# Editing a minibinder against a Staphylococcaceae phage protein

How can a helix hold on to a sheet where greasy side chains lie among amides, hydroxyls and charges? Covering nonpolar surface is rewarding, but each polar group buried along with it needs a partner. That is the problem posed by this site on a phage protein from Staphylococcaceae.

Target sequence: MNFSTVIRDELMQSELIQNLVGGRMRPYVEPNDTSGAFIIMTPIEPEALTKGASDTYLAEQQHFQMDVQSGNYNELKTVFKEVRRIMINELNMYPQAGGLDDYFEETKRYLISVRFIGTPQKLNYKKSII

Starting binder, a 76-residue minibinder: SLEEVYKRLRRILGTSPGKTAAEIRDEVIEVLRSAPEFSDEEVERQKSKLDRYPPDQSAADLAFVVRIFIQQLALR

Here is the predicted structure of the unmutated complex.
Amino acid sequence: MNFSTVIRDELMQSELIQNLVGGRMRPYVEPNDTSGAFIIMTPIEPEALTKGASDTYLAEQQHFQMDVQSGNYNELKTVFKEVRRIMINELNMYPQAGGLDDYFEETKRYLISVRFIGTPQKLNYKKSII
Amino acid sequence: SLEEVYKRLRRILGTSPGKTAAEIRDEVIEVLRSAPEFSDEEVERQKSKLDRYPPDQSAADLAFVVRIFIQQLALR
């Protein structure tokens, strides 16, 4: 199971995301349609996995960069607020400090980028318990 | 070309483990300055975004900004 698919499926449950973003979300690269607000989600490999080739204590941890862009600042803030709520409340993924909230003059787009970290085993364990 | 800038930024991103934030910053700025597609003003705008991150931060903290720069190139 690709966790980016889990994130996408959960985002698509939100009426707000459906209305403002629709299908404009994709892993790694911008979606084909960039005429409105869009989301890019990028898995980031934990540093411990790259050092040890072992995942006994980090196999369940997910680390994602979530990028939201829009030509409209208020829309961007609204969309990102909902993305953050879903990541935390539905996916047990928590924001890390040091993200970017900025404007790119060259593309005339506002962007919020935040890295989230969490444990997908909790999500699977919760579903399988009852 | 913008395609060459894209390729160079992706290489910086792919080799970022083991580098410092200062090394990542210097490499990115060098790429931007060497490309005729970027005015000095655009280079300074992107440099100012990188300068928000102290030089003693991990490369991972700068790598996410490099990903954003790559995304912005694709939108041009």
């Amino acid at each position: 199971m690709n966790f980016s698919t889990v994130i996408r499926d959960e985002l698509m449950q939100s009426e707000l995301i459906q209305n403002l973003v629709g299908g404009r979300m994709r892993p790694y690269v911008e979606p084909n349609d960039t005429s409105g607000a869009f989301i890019i989600m990028t898995p980031i490999e934990p540093e411990a996995l790259t050092k040890g080739a072992s995942d006994t204590y980090l196999a369940e941890q997910q680390h994602f960069q979530m990028d939201v862009q829009s030509g409209n600042y208020n829309e961007l803030k609204t969309v990102f607020k909902e993305v953050r709520r879903i990541m935390i409340n539905e996916l047990n993924m928590y924001p890390q400090a040091g993200g970017l909230d900025d404007y790119f003059e060259e593309t005339k787009r506002y962007l919020i980028s935040v890295r989230f970290i969490g444990t997908p085993q909790k999500l699977n364990y919760k579903k399988s318990i009852i | 070309s913008l395609e060459e800038v894209y390729k160079r930024l992706r290489r910086i991103l792919g080799t970022s483990p083991g580098k410092t934030a200062a090394e990542i910053r210097d490499e990115v700025i060098e790429v931007l300055r060497s490309a005729p597609e970027f005015s000095d003003e655009e280079v300074e705008r992107q440099k100012s975004k990188l300068d928000r991150y102290p030089p003693d931060q991990s490369a991972a903290d700068l790598a996410f900004v490099v990903r954003i720069f790559i995304q912005q190139l694709a939108l041009r």

The binder meets the site mainly through its third and fourth helices. Every structure and binding outcome here is a prediction from a modelled interface, not a measurement. Each design edits the working design, the best so far, and is compared with it.

## E42D, K49E and F64Y

Problem: In binder helix 3, E42 lies against target E106, and K49 forms a salt bridge with target D102. In helix 4, F64 covers target Q65, G99, L100, S113 and R115. What follows from shortening an acid, reversing a charge and adding a hydroxyl?

Solution: Predicted binding is far weaker, with no reliable pose. E49 may repel target D102, though the edits cannot be separated.

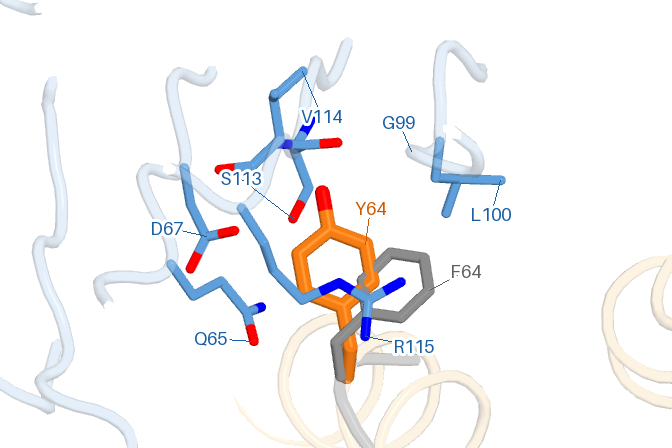
F64Y, overlaid on the earlier pose near target Q65, S113 and R115, with the old side chain gray, the new orange and target residues blue. Here and below, any dashes link polar atoms that lie close in one sampled model; the text goes by what most predictions agree on, which may be fewer bonds.

## D61A, Q71S and R76H

Problem: Binder D61 pairs with target R115, Q71 hydrogen-bonds to target D67 and Q69, and the terminal R76 rests on target E106. Can smaller residues serve?

Solution: The set is predicted to be very harmful, leaving the binder's placement uncertain. Alanine cannot form the salt bridge, and serine probably falls short of glutamine's partners.

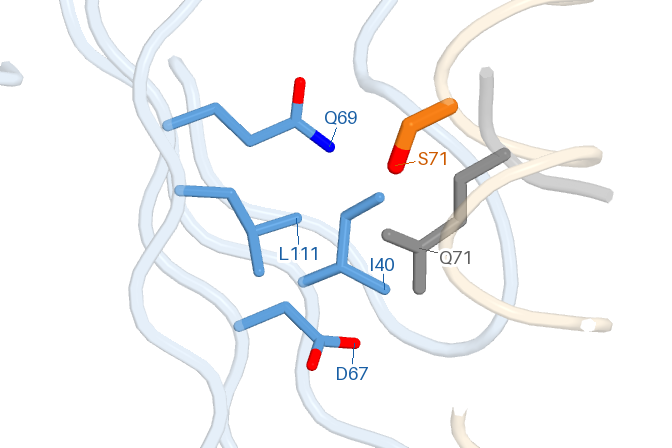
Q71S, overlaid on the earlier pose beside target I40, D67 and Q69.

## R67T, I68L, Q72I and L75N

Problem: Along binder helix 4, R67 bonds to target Q65, I68 sits on target L100 and F104, Q72 bonds to target Q69 and T107, and L75 touches target F38. What if all four change?

Solution: Predicted binding weakens sharply, and no dependable complex emerges. Lost hydrogen bonds and altered packing could both contribute.

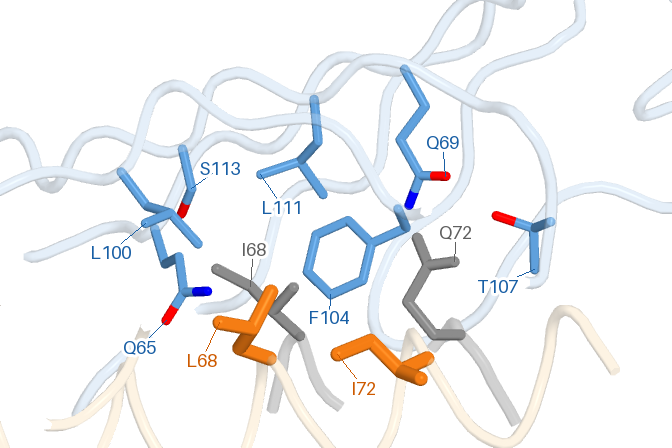
I68L and Q72I, overlaid on the earlier pose near target Q69, L100 and F104.

## R52K

Problem: Binder R52, in helix 3, forms a salt bridge with target D102. Does it matter which base supplies the charge?

Solution: Predicted binding is stronger, and R52K enters the working design. Lysine makes the same bridge, so the contacts do not explain the gain.

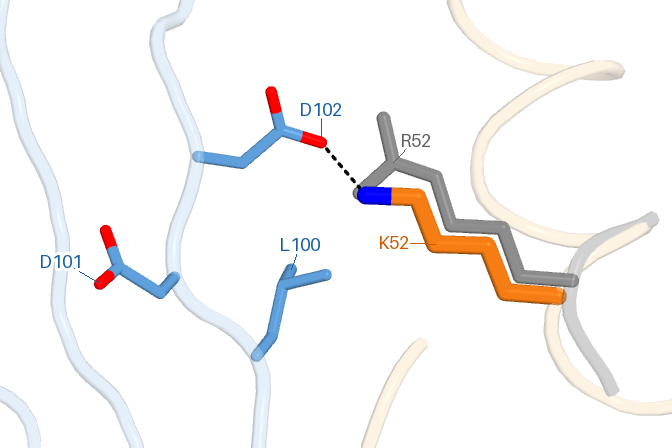
R52K beside target L100, D101 and D102.

## L75D

Problem: Binder L75, near the end of helix 4, lies against target E30, T34 and F38. How does an acid fare here?

Solution: This edit alone is predicted to be very harmful, and the pose becomes uncertain. Aspartate likely covers target F38 poorly while bringing negative charge near E30.

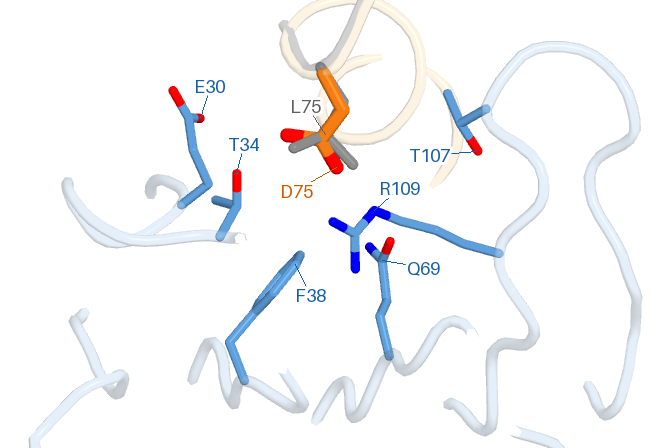
L75D, overlaid on the earlier pose near target E30, T34 and F38.

## A74L

Problem: Binder A74, in helix 4, only grazes target E30. What does a larger nonpolar side chain do?

Solution: Predicted binding is much weaker, without a trustworthy pose. Leucine may crowd the acid, but so light a starting contact leaves the cause unclear.

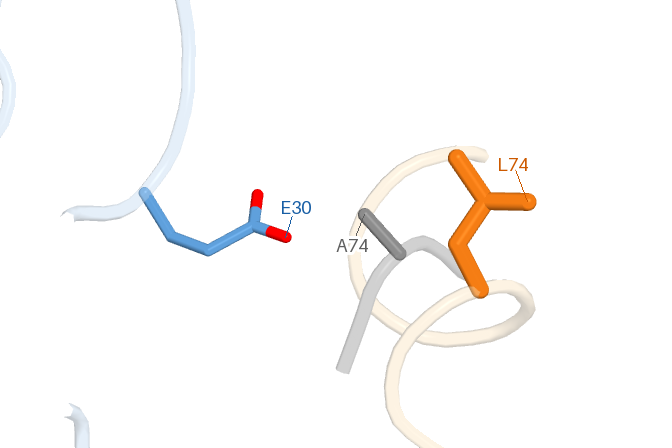
A74L beside target E30.

## Q46H, R67K, Q71T and R76K

Problem: Binder Q46, in helix 3, bonds to target E106, which R76 also touches. Binder R67 bonds to target Q65, and Q71 to target D67. Are other polar residues interchangeable with these?

Solution: Together they are predicted to be very harmful. K67 finds target Y28, T42 and D67, but gives up Q65. H46 loses its hydrogen bond, T71 and K76 merely brush the target, and binder A60 loses its backbone bond to target R115. The new contacts apparently cannot repay these losses.

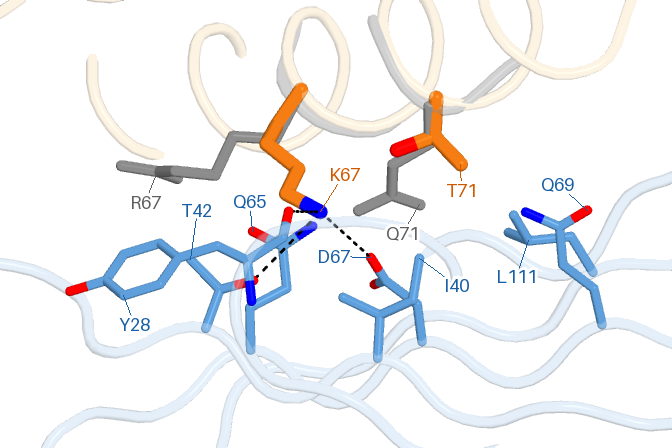
R67K and Q71T among target Y28, T42, Q65 and D67.

## K7R

Problem: Binder K7, in helix 1, has no lasting contact with the target. Does arginine make a difference?

Solution: The edit is predicted to be harmless but brings no gain, and is not kept. Arginine likewise stays clear of the target.

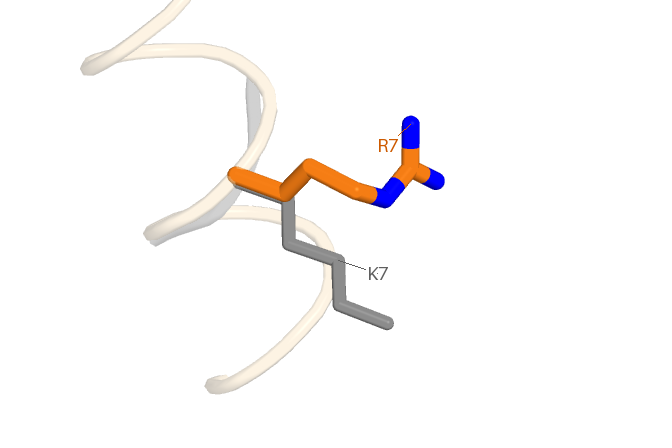
K7R, with no target residue close enough to draw.

## K49N, F69M, Q71N and L75N

Problem: Binder K49 pairs with target D102 and, like binder F69 in helix 4, touches target F104. Binder Q71 and L75 lie on target I40 and F38 respectively. What do three asparagines and a methionine offer?

Solution: Predicted binding falls steeply, with no settled pose. Losing a charge and nonpolar packing together may be responsible, and asparagine also favors helices poorly.

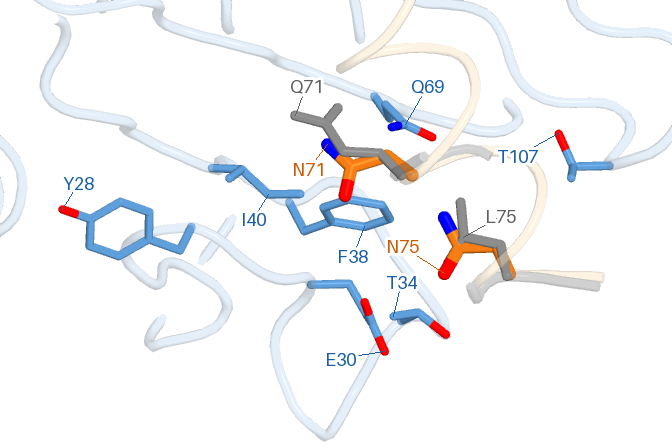
Q71N and L75N, overlaid on the earlier pose near target F38, I40 and Q69.

## E42R, Y53R, D61E and Q71M

Problem: Binder E42 sits near the like-charged target E106, and the loop residue Y53 bonds to the target backbone at G98 and G99. Binder D61 and Q71 engage target R115 and D67. How does this rearrangement of charges fare?

Solution: It is predicted to be very harmful, and the placement is unreliable. Any benefit from R42 facing an acid may be outweighed by changes such as losing the tyrosine.

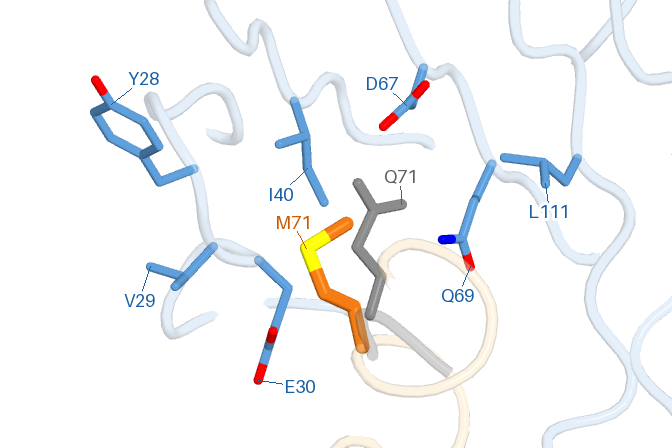
Q71M near target I40, D67 and Q69.

## Q72L

Problem: Binder Q72 lies on target F104 while bonding to target Q69 and T107. Which matters more, nonpolar surface or hydrogen bonds?

Solution: With leucine, predicted binding is far weaker and no convincing pose remains. Its side chain can make neither bond, which suggests that this position needs polar partners for the target.

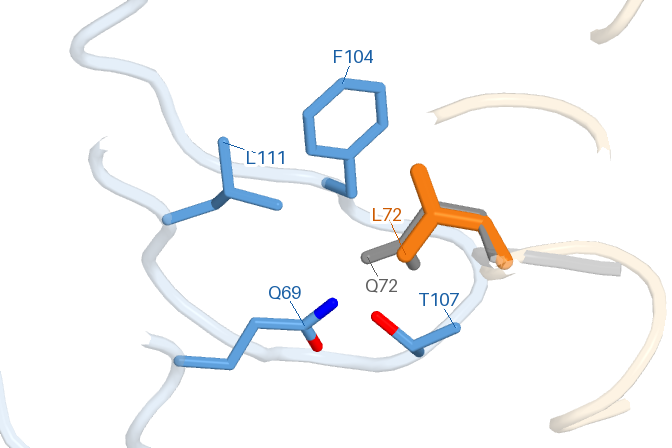
Q72L among target Q69, F104, T107 and L111.

## E42Q, F64Y, I68L and Q71Y

Problem: Binder E42 neighbors target E106, F64 and I68 share target L100 and S113, and Q71 covers target I40 and D67. What comes of a neutralized acid, an isomer and two tyrosines?

Solution: The combination is predicted to be very harmful, leaving the pose in doubt. Extra bulk might keep helix 4 from seating, but no edit is tested alone.

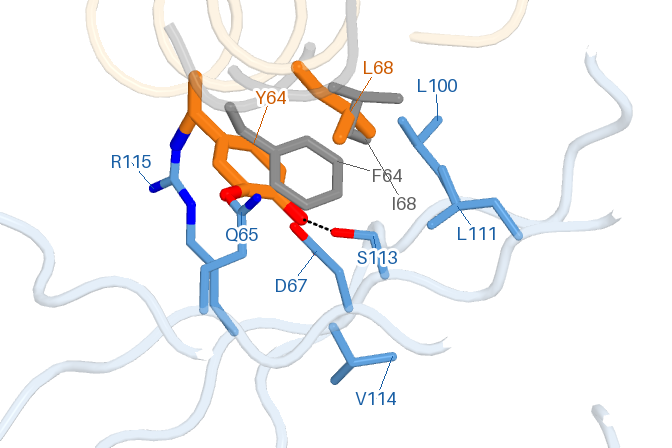
F64Y and I68L near target Q65, L100, S113 and R115.

## D61N, Q71M and A74Q

Problem: Binder D61 pairs with target R115, Q71 bonds to target D67, and A74 skims target E30. Can neutral replacements do these jobs?

Solution: Predicted binding is much weaker, with no secure placement. Asparagine forfeits the salt bridge, and glutamine at 74 may crowd the target, as leucine might have.

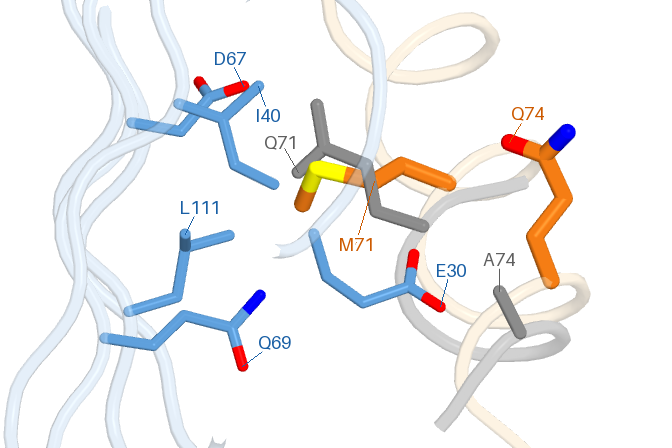
Q71M and A74Q near target E30, I40 and D67.

## F64Y, R67W, Q72F and L75Q

Problem: Binder F64 and R67 both engage target Q65, Q72 bonds to target Q69 and T107, and L75 touches target F38. Does this face suit more aromatics and a relocated amide?

Solution: The set is predicted to be very harmful and yields no credible pose. Like leucine, phenylalanine at 72 lacks the amide, which may be part of the reason.

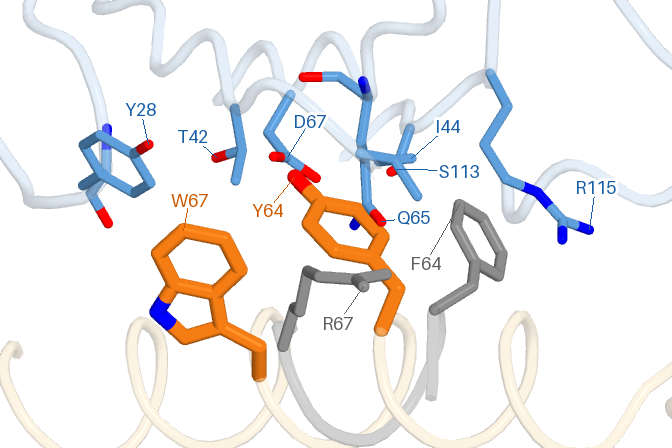
F64Y and R67W, overlaid on the earlier pose near target I44, Q65 and R115.

## A60Q, F64Q and I68V

Problem: Binder A60, early in helix 4, bonds to target R115 through its backbone. Binder F64 and I68 pack around target L100 and S113. What do two amides and a smaller branched residue do?

Solution: Predicted binding is stronger, and all three join the working design. Q60 bonds to target R115, and Q64 to target R115 and S113, including the backbone of S113. V68 still covers target L100, F104 and L111, while binder Y53 now reaches L100 too. The added hydrogen bonds plausibly help, though the credit belongs to the set.

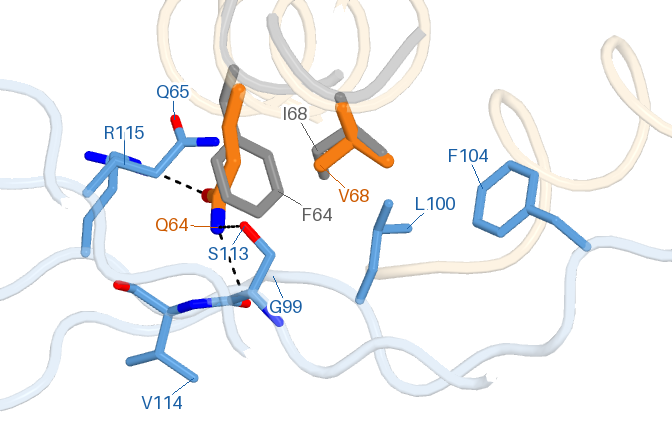
F64Q and I68V among target L100, F104, S113 and R115.

## S48A

Problem: Binder S48, in helix 3, makes no regular target contact. Does helix-favoring alanine matter here?

Solution: Predicted binding is essentially unchanged, and the working design keeps serine. Alanine makes no lasting contact either.

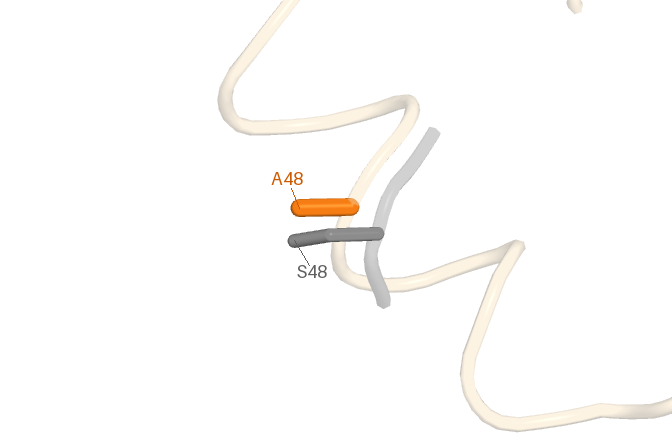
S48A, with no target residue near enough to draw.

## V28T, K49R, Q64M and Q71I

Problem: Binder V28, in helix 2, is off the interface, and K49 pairs with target D102. Binder Q64 bonds to target S113 and R115, and Q71 to target D67 and Q69. What happens when both amides turn nonpolar alongside two conservative edits?

Solution: The set is predicted to be harmless, no more, and is not kept. R49 keeps lysine's contacts, M64 spreads onto target G99 and L100, and I71 still covers target I40 and D67. Packing may offset the lost hydrogen bonds and the lost bridge from binder K52.

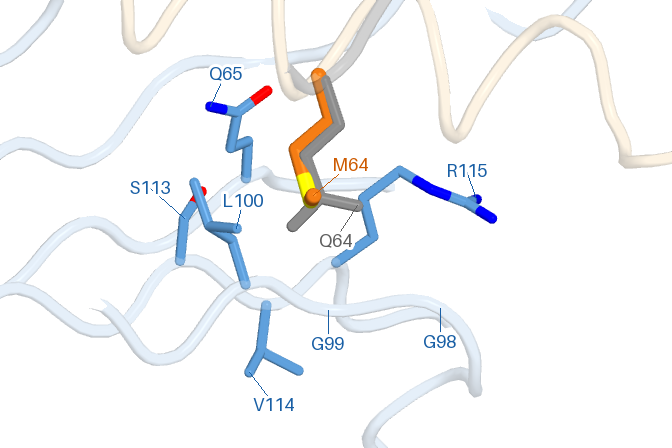
Q64M near target G99, L100, S113 and R115.

## T15R, K49R, P55R and Q57G

Problem: Binder T15, in helix 1, and the loop residues P55 and Q57 make no steady contacts. Binder K49 engages target D102, Y103 and F104. What do three arginines and a glycine bring?

Solution: They are predicted to be helpful, and all four pass into the working design. The contacts do not show why: R49 repeats lysine's, the other three make none that last, and binder Q46, K52 and Y53 each lose one. Added positive charge might suit this acidic site.

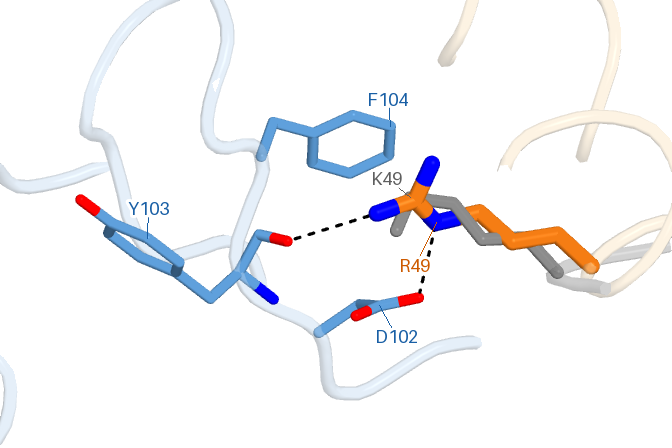
K49R beside target D102, Y103 and F104.

## Q72E

Problem: Binder Q72 bonds to target Q69 and T107 and packs on F104 and T107. Can an acid of the same shape substitute?

Solution: Predicted binding is weaker, so glutamine stays. E72 keeps the bond to target T107 but loses Q69, and binder R45, Y53 and Q60 each lose a polar contact. Glutamate accepts hydrogen bonds but cannot normally donate them, so it likely does only part of the amide's job.

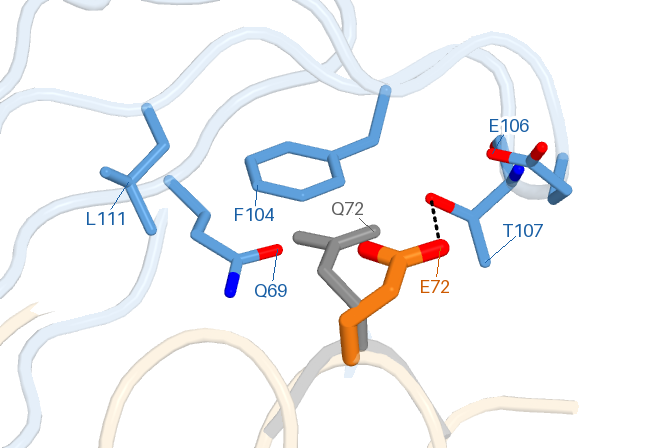
Q72E near target Q69, F104, E106 and T107.

## The best design

The best design carries T15R, K49R, R52K, P55R, Q57G, A60Q, F64Q and I68V. Its predicted binding is far stronger than the starting binder's, and its interface is modelled with confidence.

Final sequence: SLEEVYKRLRRILGRSPGKTAAEIRDEVIEVLRSAPEFSDEEVERQKSRLDKYPRDGSAQDLAQVVRVFIQQLALR

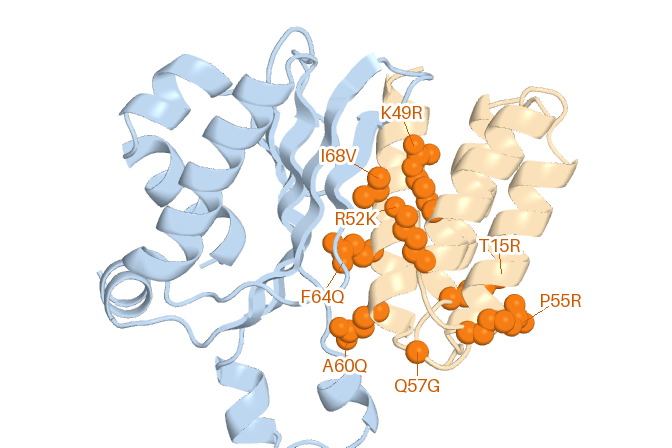
The final complex, with the target pale blue, the binder pale orange and side chains that differ from the start as orange spheres.

## What this target wants

The predictions favor a helix 4 that matches the sheet's mixed chemistry. Single edits give the clearest evidence: glutamine at binder 72 for target Q69 and T107, leucine over aspartate at 75 against target F38, and alanine over leucine at 74.

Grouped edits and modelled contacts support the rest less directly. Binder Q60, D61 and Q64 gather around target R115, R67 bonds to target Q65, and Q71 to target D67 and Q69. Nonpolar binder V65, V68 and F69 cover the patch of target L100, F104 and L111. Methionine at 64 and isoleucine at 71 are tolerated in one combination.

Beyond that helix, the predictions favor bases at binder 45 and 49 facing target E105, E106 and D102, lysine at 52, and Y53 against the target's glycine loop. They argue against a nonpolar or acidic residue at 72, an acid at 75 and bulk at 74. Designs that put tyrosine at 64, remove the charge at 49 or replace D61 all have much weaker predicted binding, though always alongside other edits.